# Side-chain choices in an antibody against structural protein P5

The target was structural protein P5, possibly a single domain of it, and the binder was an antibody Fv made of heavy-chain and light-chain variable domains.

Target sequence: MSIEKLPRGLRNNNPGNIRNNDNVNWLGEVDATNKKDFTFEEFKDRASGYRALLKLLRNYHKLHGCRTIADYIRRWAPEHENNTSGYIIRVSREMQVPTTFVPDPDEKSIMCAMAAAISLVENGVPAIMSEVEAGWDAL

Starting design: VH: EVTLKESGPALVKPTQTLTLTCTFSGFPLSELSSAVGWIRQPPGKALEWLANIHSWDLKVYNPSLKNRLTISKDTSKNQVVLTMTNMDPVDTATYYCARIELLHFEVWGQGTMVTVSS VL: DIQMTQSPSSLSASVGDRVTITCLASEDIELYLAWYQQKPGKAPKLLIYAADILQSGVPSRFSGSGSGTDYTLTISSLQPEDFATYYCQQSYAYPWTFGGGTKVEIK

Predicted complex (target, then binder):
């Protein structure tokens, strides 16, 4: 599959569409001299991009007390920037769990499913689960 | 045209382990949103949810039966397997598998009757 | 666990009658409610999901309503093929739970 035909997030190996932040250095981030996107992060490979997404989700629980799917998505896609209610419903639908479901943040399969659901919403293309799992394994 | 079919023994002795297989077609259990559940119904009684399994291997069990139930999948065969240990006459029921869609049981198998007796 | 209390447990009605079945949840289930019809010897059949959305192929005489803890299935004009047992089911929280059923019989 040609990289030029992929959505922006997937071309950047940044399936979460994580924005550039000069105060954060991500593992696997493209060297500054090679960056071509001024708004969104760019990663060397897809696993590094999914690792960043999964790291943020883990921090949402650990540092910000997110418990339910709704909590995670409300923080991921806040209402001032998004249709948060619609995003929550799409993630719940993709995972086939209620919006009140409380994922175990240490369980690989659950957190990878949430990251895959977010990736689908962000990019409009289903995630390749082996890539998501490689991101988890790199945490 | 989604279909599901339950198979397994019609008669099980007390203390034995029941193994039921759900064979389905019309959807793959390899897609993220795919899920299958098991439900049982004792003769003349209400429905009871047993367990769900998702394509991404989340397994959710009825806590009243959690220590007795194991659910697994074989996506290459379009099959879901339910195992229930230490069977008792009160577990006599028709067992159904069903496709989960939009958080409800959209399509059901025909059911398989399991009798537990000596 | 969320308990689903279904009433009545049985009723007798004539063809053409309006039938109402209620389902009371022990806590707010936010419209995560389905209704199933089951005829003797057959698997349940989905009628309504999300409290009020009619499943494809289900006759329009069936309708669902309610919110919060109180939900209702209505059959506007009972037909001979509607004599069955009806179950509500919540999917708001695990464990998923069913009501005890309502058997609708011909008078």
């Amino acid at each position: 599959m040609s990289i030029e035909k992929l959505p922006r997030g997937l071309r950047n190996n940044n399936p979460g569409n994580i924005r550039n932040n000069d105060n954060v250095n991500w593992l696997g981030e493209v060297d500054a001299t090679n960056k071509k996107d001024f708004t969104f992060e760019e990663f060397k490979d897809r696993a590094s991009g999914y690792r960043a997404l999964l790291k943020l989700l883990r921090n949402y629980h650990k540092l910000h007390g997110c418990r339910t799917i709704a909590d995670y998505i409300r923080r991921w896609a806040p209402e001032h920037e998004n249709n948060t209610s619609g995003y929550i419903i799409r993630v719940s639908r993709e995972m086939q769990v209620p919006t009140t479901f409380v994922p175990d943040p240490d369980e690989k399969s659950i957190m990878c499913a949430m990251a895959a659901a977010i990736s689908l919403v962000e990019n409009g293309v289903p995630a390749i689960m082996s890539e998501v799992e490689a991101g988890w394994d790199a945490l | 045209e989604v279909t599901l079919k339950e198979s397994g023994p019609a008669l099980v002795k007390p203390t034995q382990t029941l193994t039921l297989t759900c064979t389905f077609s019309g959807f793959p259990l390899s897609e993220l949103s795919s899920a299958v559940g098991w439900i049982r119904q004792p003769p003349g009684k209400a429905l009871e949810w047993l367990a769900n399994i998702h394509s991404w291997d989340l397994k959710v069990y009825n806590p009243s039966l959690k220590n007795r139930l194991t659910i697994s999948k074989d996506t290459s065969k379009n099959q879901v397997v339910l195992t229930m240990t230490n069977m008792d006459p009160v577990d006599t029921a028709t067992y159904y598998c069903a496709r989960i869609e939009l958080l409800h049981f959209e399509v059901w198998g025909q059911g398989t009757m399991v009798t537990v007796s000596s | 666990d969320i308990q689903m209390t279904q009433s009545p447990s049985s009723l007798s009605a004539s063809v053409g009658d309006r039938v109402t079945i209620t389902c009371l949840a022990s806590e707010d289930i936010e419209l995560y409610l389905a209704w199933y019809q089951q005829k003797p010897g057959k698997a349940p059949k989905l009628l309504i999901y999300a409290a009020d959305i009619l499943q494809s192929g289900v006759p329009s005489r069936f309708s669902g309503s309610g919110s919060g803890t109180d939900y209702t299935l209505t059959i506007s004009s009972l037909q001979p093929e509607d004599f069955a047992t009806y179950y509500c089911q919540q999917s708001y929280a695990y464990p998923w739970t069913f009501g005890g059923g309502t058997k609708v019989e011909i008078k």

The site on the target comprised the helical residues S92 to M95, a loop from Q96 to F101, and the helical residues S109, I110, A113, A116 and A117. Numbering is sequential along each chain and follows no antibody scheme.

Every structure and outcome below was computed rather than measured, so any statement about binding is a prediction. Each design was compared with the reference, the best design up to that point, which at first was the starting design.

## 1. Light-chain Y94G

Light-chain Y94, in CDR-L3, lay against target P98 and F101. With glycine in its place, the design ranked far worse. The complex could not be modeled reliably, probably because removing the ring took away the nonpolar surface that supported this part of the target loop.

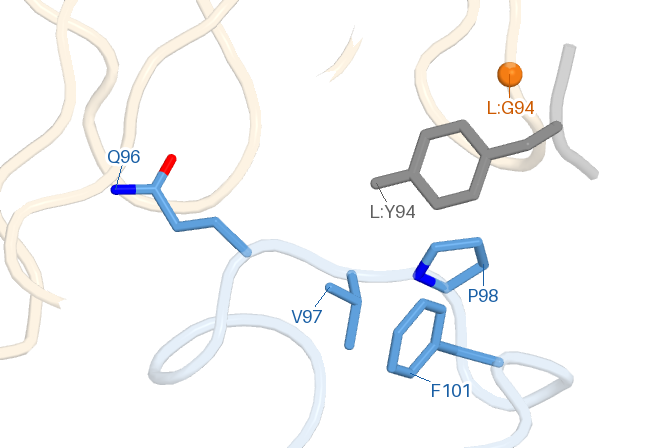
Light-chain Y94G with target Q96, V97, P98 and F101, showing the old side chain in gray, the new one in orange and the target residues in blue. In every panel, a dashed line is a polar contact in that particular model; some don't hold up in repeat predictions, and the text doesn't count them.

## 2. Heavy-chain L103F

In CDR-H3, heavy-chain L103 touched target Q96, V97 and P98. The calculation strongly disfavored phenylalanine here and gave no dependable binding arrangement. The rigid ring may have been too large for the space beside the loop.

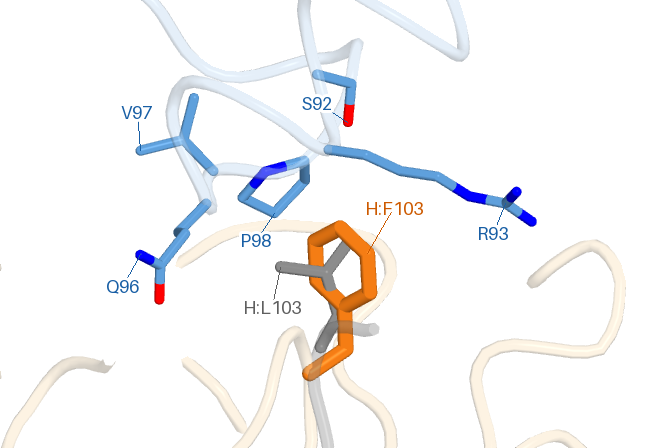
Heavy-chain L103F with target S92, R93, Q96, V97 and P98.

## 3. Heavy-chain H54F

Heavy-chain H54, in CDR-H2, rested against target Q96. The change to phenylalanine ranked far worse and left the antibody's placement uncertain. Histidine's compact, polar ring plausibly suited the neighborhood of a glutamine better than a larger, more hydrophobic one.

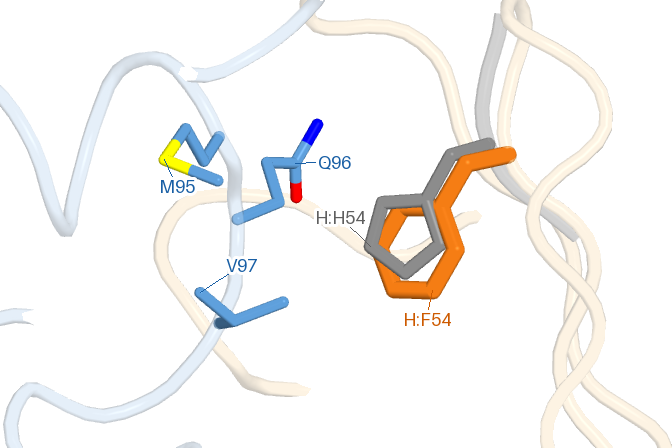
Heavy-chain H54F with target M95, Q96 and V97.

## 4. Heavy-chain W56E

Heavy-chain W56, also in CDR-H2, contacted target M95, V97, I110 and A113 and hydrogen-bonded to the M95 backbone. Glutamate was strongly disfavored. No trustworthy model of the complex emerged, but a charged group would be expected to sit poorly on such a hydrophobic patch.

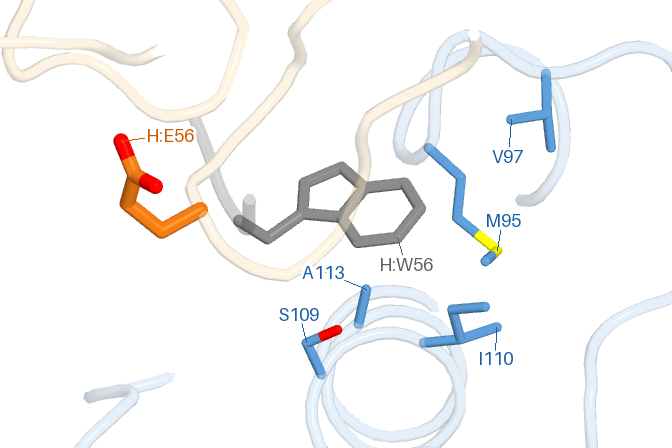
Heavy-chain W56E, laid onto the earlier design's pose, with target M95, V97, S109, I110 and A113.

## 5. Heavy-chain W56F

The same tryptophan, over target M95, V97, I110 and A113, was next changed to phenylalanine. This design ranked better and became the reference.

F56 gave up the V97 contact and the hydrogen bond to M95, but still touched M95, I110 and A113. It also met target S109, with a hydrogen bond from its own backbone, while heavy-chain H54 picked up V97. The smaller ring probably kept the patch covered while letting CDR-H2 settle more comfortably.

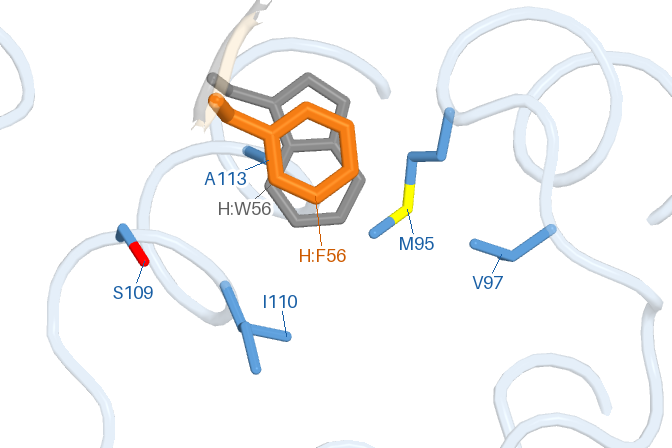
Heavy-chain W56F with target M95, V97, S109, I110 and A113.

## 6. Heavy-chain L102N

Heavy-chain L102, in CDR-H3, leaned on target R93, and its backbone hydrogen-bonded to Q96. Asparagine was favored by the calculation and was carried forward. N102 only grazed R93 and Q96 in this model, so the contacts did not explain the gain. A polar side chain may simply have been easier to accommodate beside an arginine.

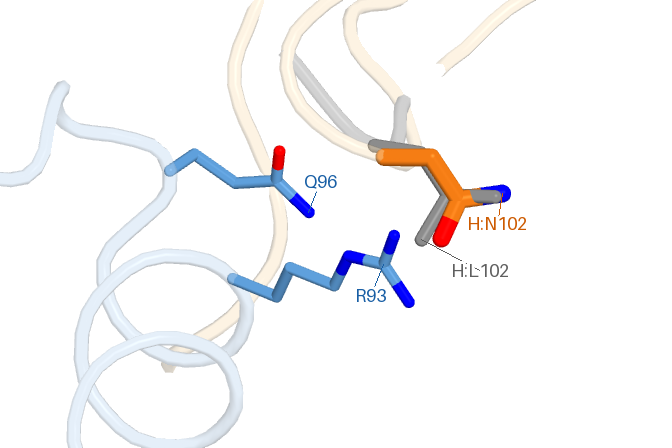
Heavy-chain L102N with target R93 and Q96.

## 7. Heavy-chain S33E

In CDR-H1, heavy-chain S33 touched target E94 and used its backbone to hydrogen-bond to Q96. Glutamate left the ranking essentially unchanged and was not kept. The backbone bond survived and heavy-chain L32 reached target A117, but E33 brought a negative charge close to E94. The added contact and the repulsion may have canceled.

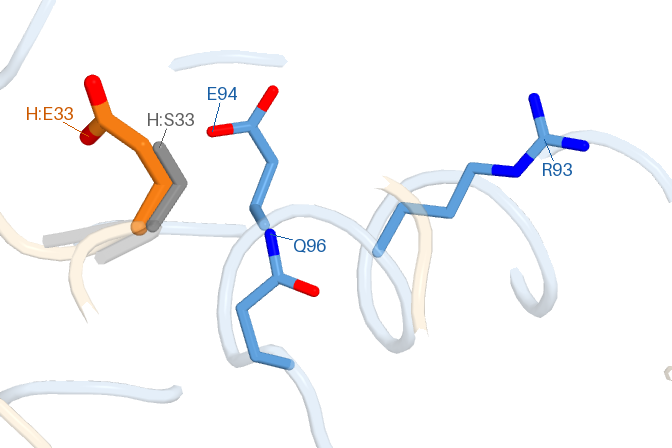
Heavy-chain S33E with target R93, E94 and Q96.

## 8. Light-chain Y32E

Light-chain Y32, in CDR-L1, sat against target T99. The glutamate design ranked better, and the change joined heavy-chain W56F and L102N in the reference.

E32 formed a salt bridge with target R93. Further contacts appeared between heavy-chain L58 and target I110, heavy-chain L103 and target R93, and light-chain W96 and target P98. Pairing opposite charges was the likely source of the gain, perhaps helped by a closer fit overall.

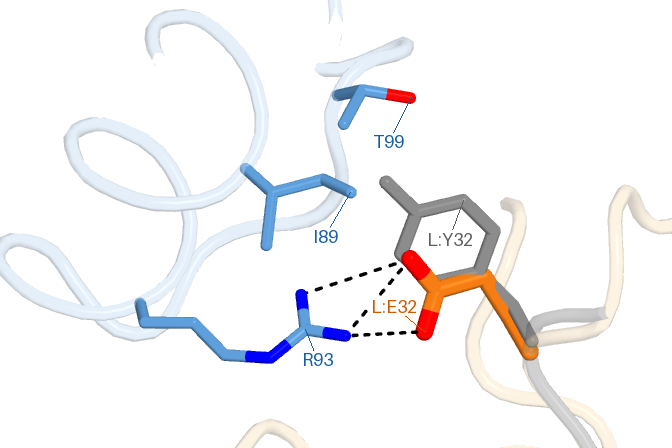
Light-chain Y32E with target I89, R93 and T99.

## 9. Heavy-chain E31T

Heavy-chain E31, in CDR-H1, had no consistent contact with the target. With threonine the design ranked about the same, and the reference stood. T31 did not engage the target either, which probably explained the indifference.

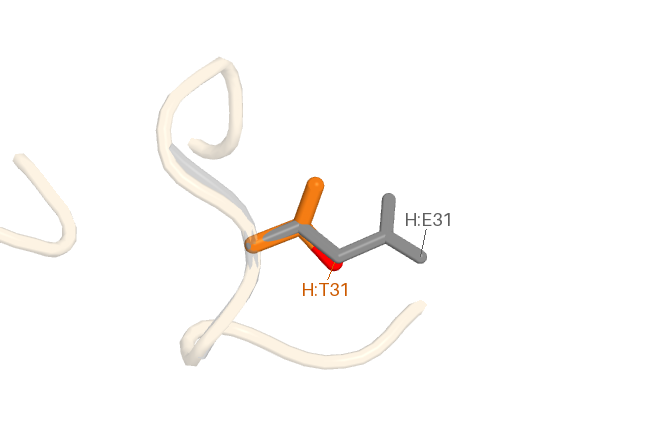
Heavy-chain E31T, with no target residue close enough to be drawn.

## 10. Heavy-chain L103T

In the current reference, heavy-chain L103 contacted target R93, Q96 and V97, with a hydrogen bond from its backbone to Q96. Threonine was neither favored nor disfavored, so leucine stayed. T103 preserved these interactions and added a hydrogen bond to R93, which may have compensated for its smaller nonpolar surface.

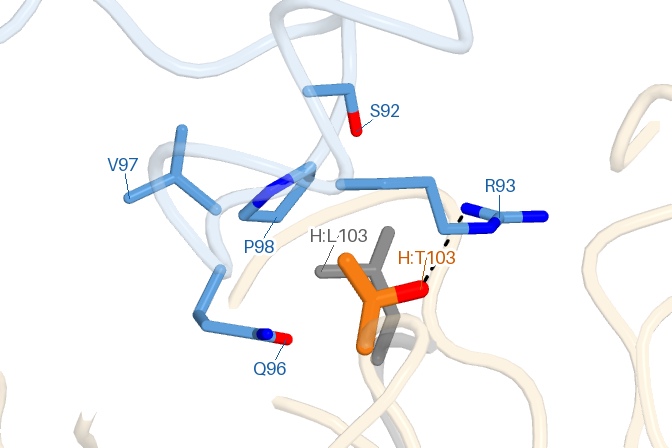
Heavy-chain L103T with target S92, R93, Q96, V97 and P98.

## 11. Light-chain Y92F

Light-chain Y92, in CDR-L3, lay alongside target T100 and hydrogen-bonded to it through its own backbone. Phenylalanine ranked about level with the reference and was not adopted. Both interactions persisted, suggesting that the tyrosine hydroxyl contributed little.

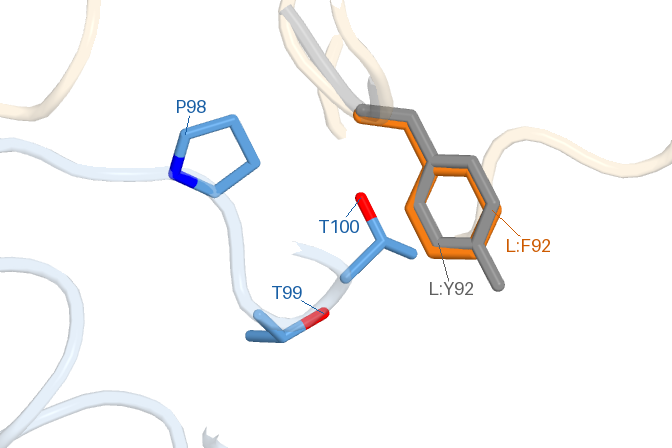
Light-chain Y92F with target P98, T99 and T100.

## 12. Heavy-chain L103D

Aspartate replaced heavy-chain L103, the leucine against target R93, Q96 and V97. The design ranked worse and was set aside.

D103 still met R93 and Q96 and gained hydrogen bonds to target S92 and the V97 backbone. However, it no longer packed against V97, and heavy-chain L58 lost target I110. The new bonds probably did not repay the lost packing and the cost of partly burying a charge.

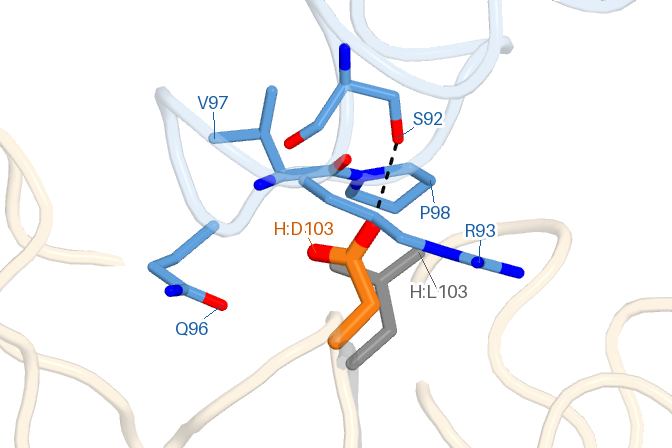
Heavy-chain L103D with target S92, R93, Q96, V97 and P98.

## 13. Heavy-chain A35L

Heavy-chain A35, in CDR-H1, touched target Q96. Leucine was strongly disfavored, and alanine was retained. L35 still reached Q96, but heavy-chain L32 came away from target E94, A113 and A116. The extra bulk seems to have pushed CDR-H1 off the helices.

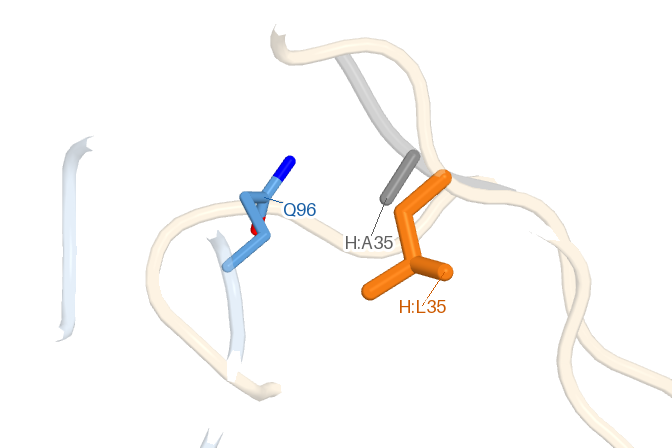
Heavy-chain A35L with target Q96.

## 14. Heavy-chain H54W

By now heavy-chain H54 contacted target Q96 and V97 and hydrogen-bonded to the Q96 backbone. The tryptophan design ranked far worse and was dropped.

W54 made the same contacts, yet heavy-chain L32 lost target A113 and A116, and heavy-chain S33 lost E94. Together with H54F, this suggested that larger rings did not fit here without disturbing the surrounding interface.

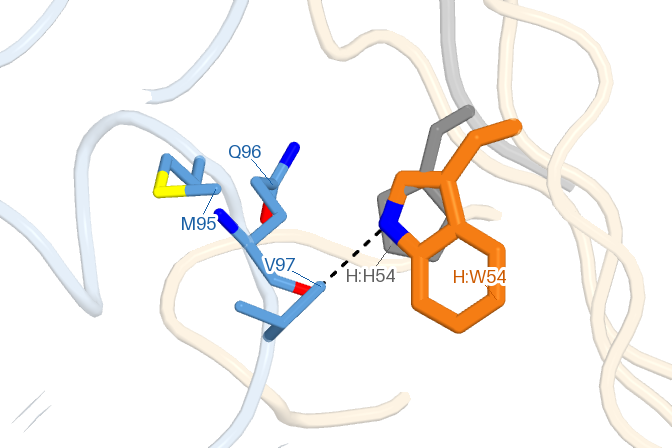
Heavy-chain H54W with target M95, Q96 and V97.

## 15. Heavy-chain F56L

Heavy-chain F56 covered target M95, I110 and A113, with its backbone hydrogen-bonded to S109. Leucine ranked far worse, so phenylalanine remained.

Of those partners L56 kept only A113, while also touching target M129, and heavy-chain L32 separated from E94, A113 and A116. Since tryptophan and phenylalanine served where glutamate and leucine did not, the patch apparently called for a broad aromatic face.

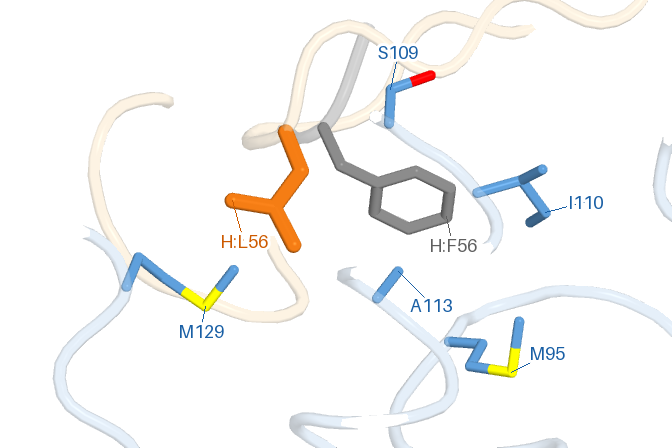
Heavy-chain F56L with target M95, S109, I110, A113 and M129.

## 16. Heavy-chain L103S

Heavy-chain L103, in contact with target R93, Q96 and V97, was changed to serine. The calculation disfavored the change, and it was not kept.

S103 retained only its backbone hydrogen bond to Q96, and heavy-chain L58 lost target I110. Serine was probably too small. Across its variants, this position appeared to suit a branched, uncharged side chain of moderate size.

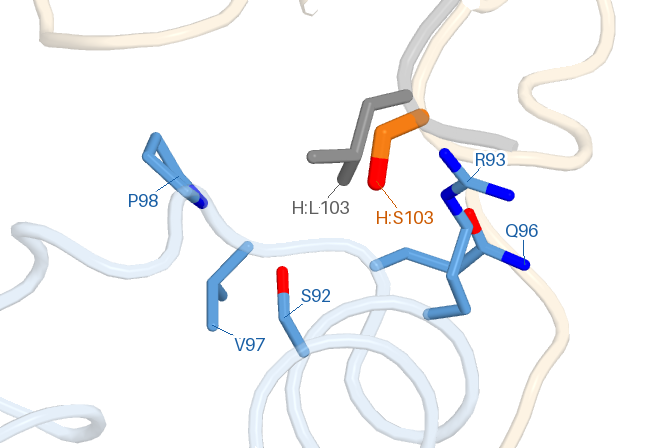
Heavy-chain L103S with target S92, R93, Q96, V97 and P98.

## 17. Heavy-chain E101R

Heavy-chain E101, in CDR-H3, made only glancing contact with target Q96. Reversing its charge with arginine hardly moved the ranking, and the reference was unchanged. R101 was just as peripheral, so its charge presumably mattered little to the target.

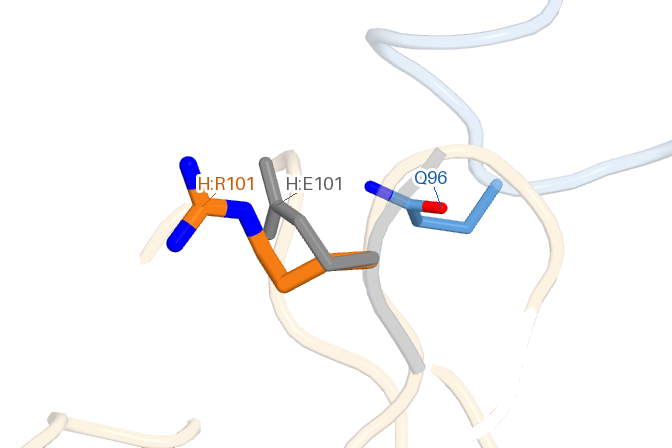
Heavy-chain E101R with target Q96.

## The best design and what the predictions favored

Design 8, carrying heavy-chain W56F and L102N and light-chain Y32E, was the best overall. It ranked far better than the starting design, and its interface was predicted with confidence.

Final sequence: VH: EVTLKESGPALVKPTQTLTLTCTFSGFPLSELSSAVGWIRQPPGKALEWLANIHSFDLKVYNPSLKNRLTISKDTSKNQVVLTMTNMDPVDTATYYCARIENLHFEVWGQGTMVTVSS VL: DIQMTQSPSSLSASVGDRVTITCLASEDIELELAWYQQKPGKAPKLLIYAADILQSGVPSRFSGSGSGTDYTLTISSLQPEDFATYYCQQSYAYPWTFGGGTKVEIK

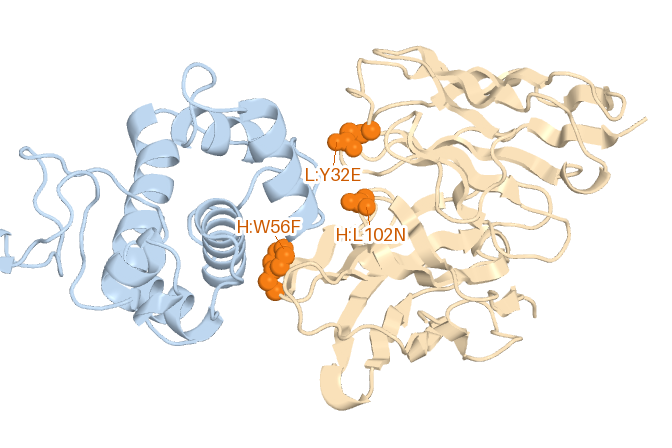
The whole final complex, with the target in pale blue, the binder in pale orange and the side chains that differ from the start as orange spheres.

The modeled interface centered on target Q96, which hydrogen-bonded to heavy-chain H54 and to the backbones of heavy-chain S33, N102 and L103. Heavy-chain A35 and I100 also lay against it. Heavy-chain L32, F56 and L58 covered the neighboring, largely hydrophobic surface, while light-chain Y92, Y94 and W96 met the loop between P98 and F101.

On the heavy chain, the predictions favored an aromatic ring at 56, with phenylalanine ahead of tryptophan. They also favored a small residue at 35, histidine at 54, asparagine over leucine at 102, and leucine or threonine at 103. On the light chain, they favored glutamate at 32 to pair with target R93 and keeping tyrosine at 94, while either tyrosine or phenylalanine served at 92. The changes tried at heavy-chain 31, 33 and 101 made little difference.

The changes to avoid, by these predictions, were extra bulk at heavy-chain 35, 54 or 103, an acidic residue at heavy-chain 56 or 103, a side chain as small as serine at heavy-chain 103, and loss of the ring at heavy-chain 56 or light-chain 94.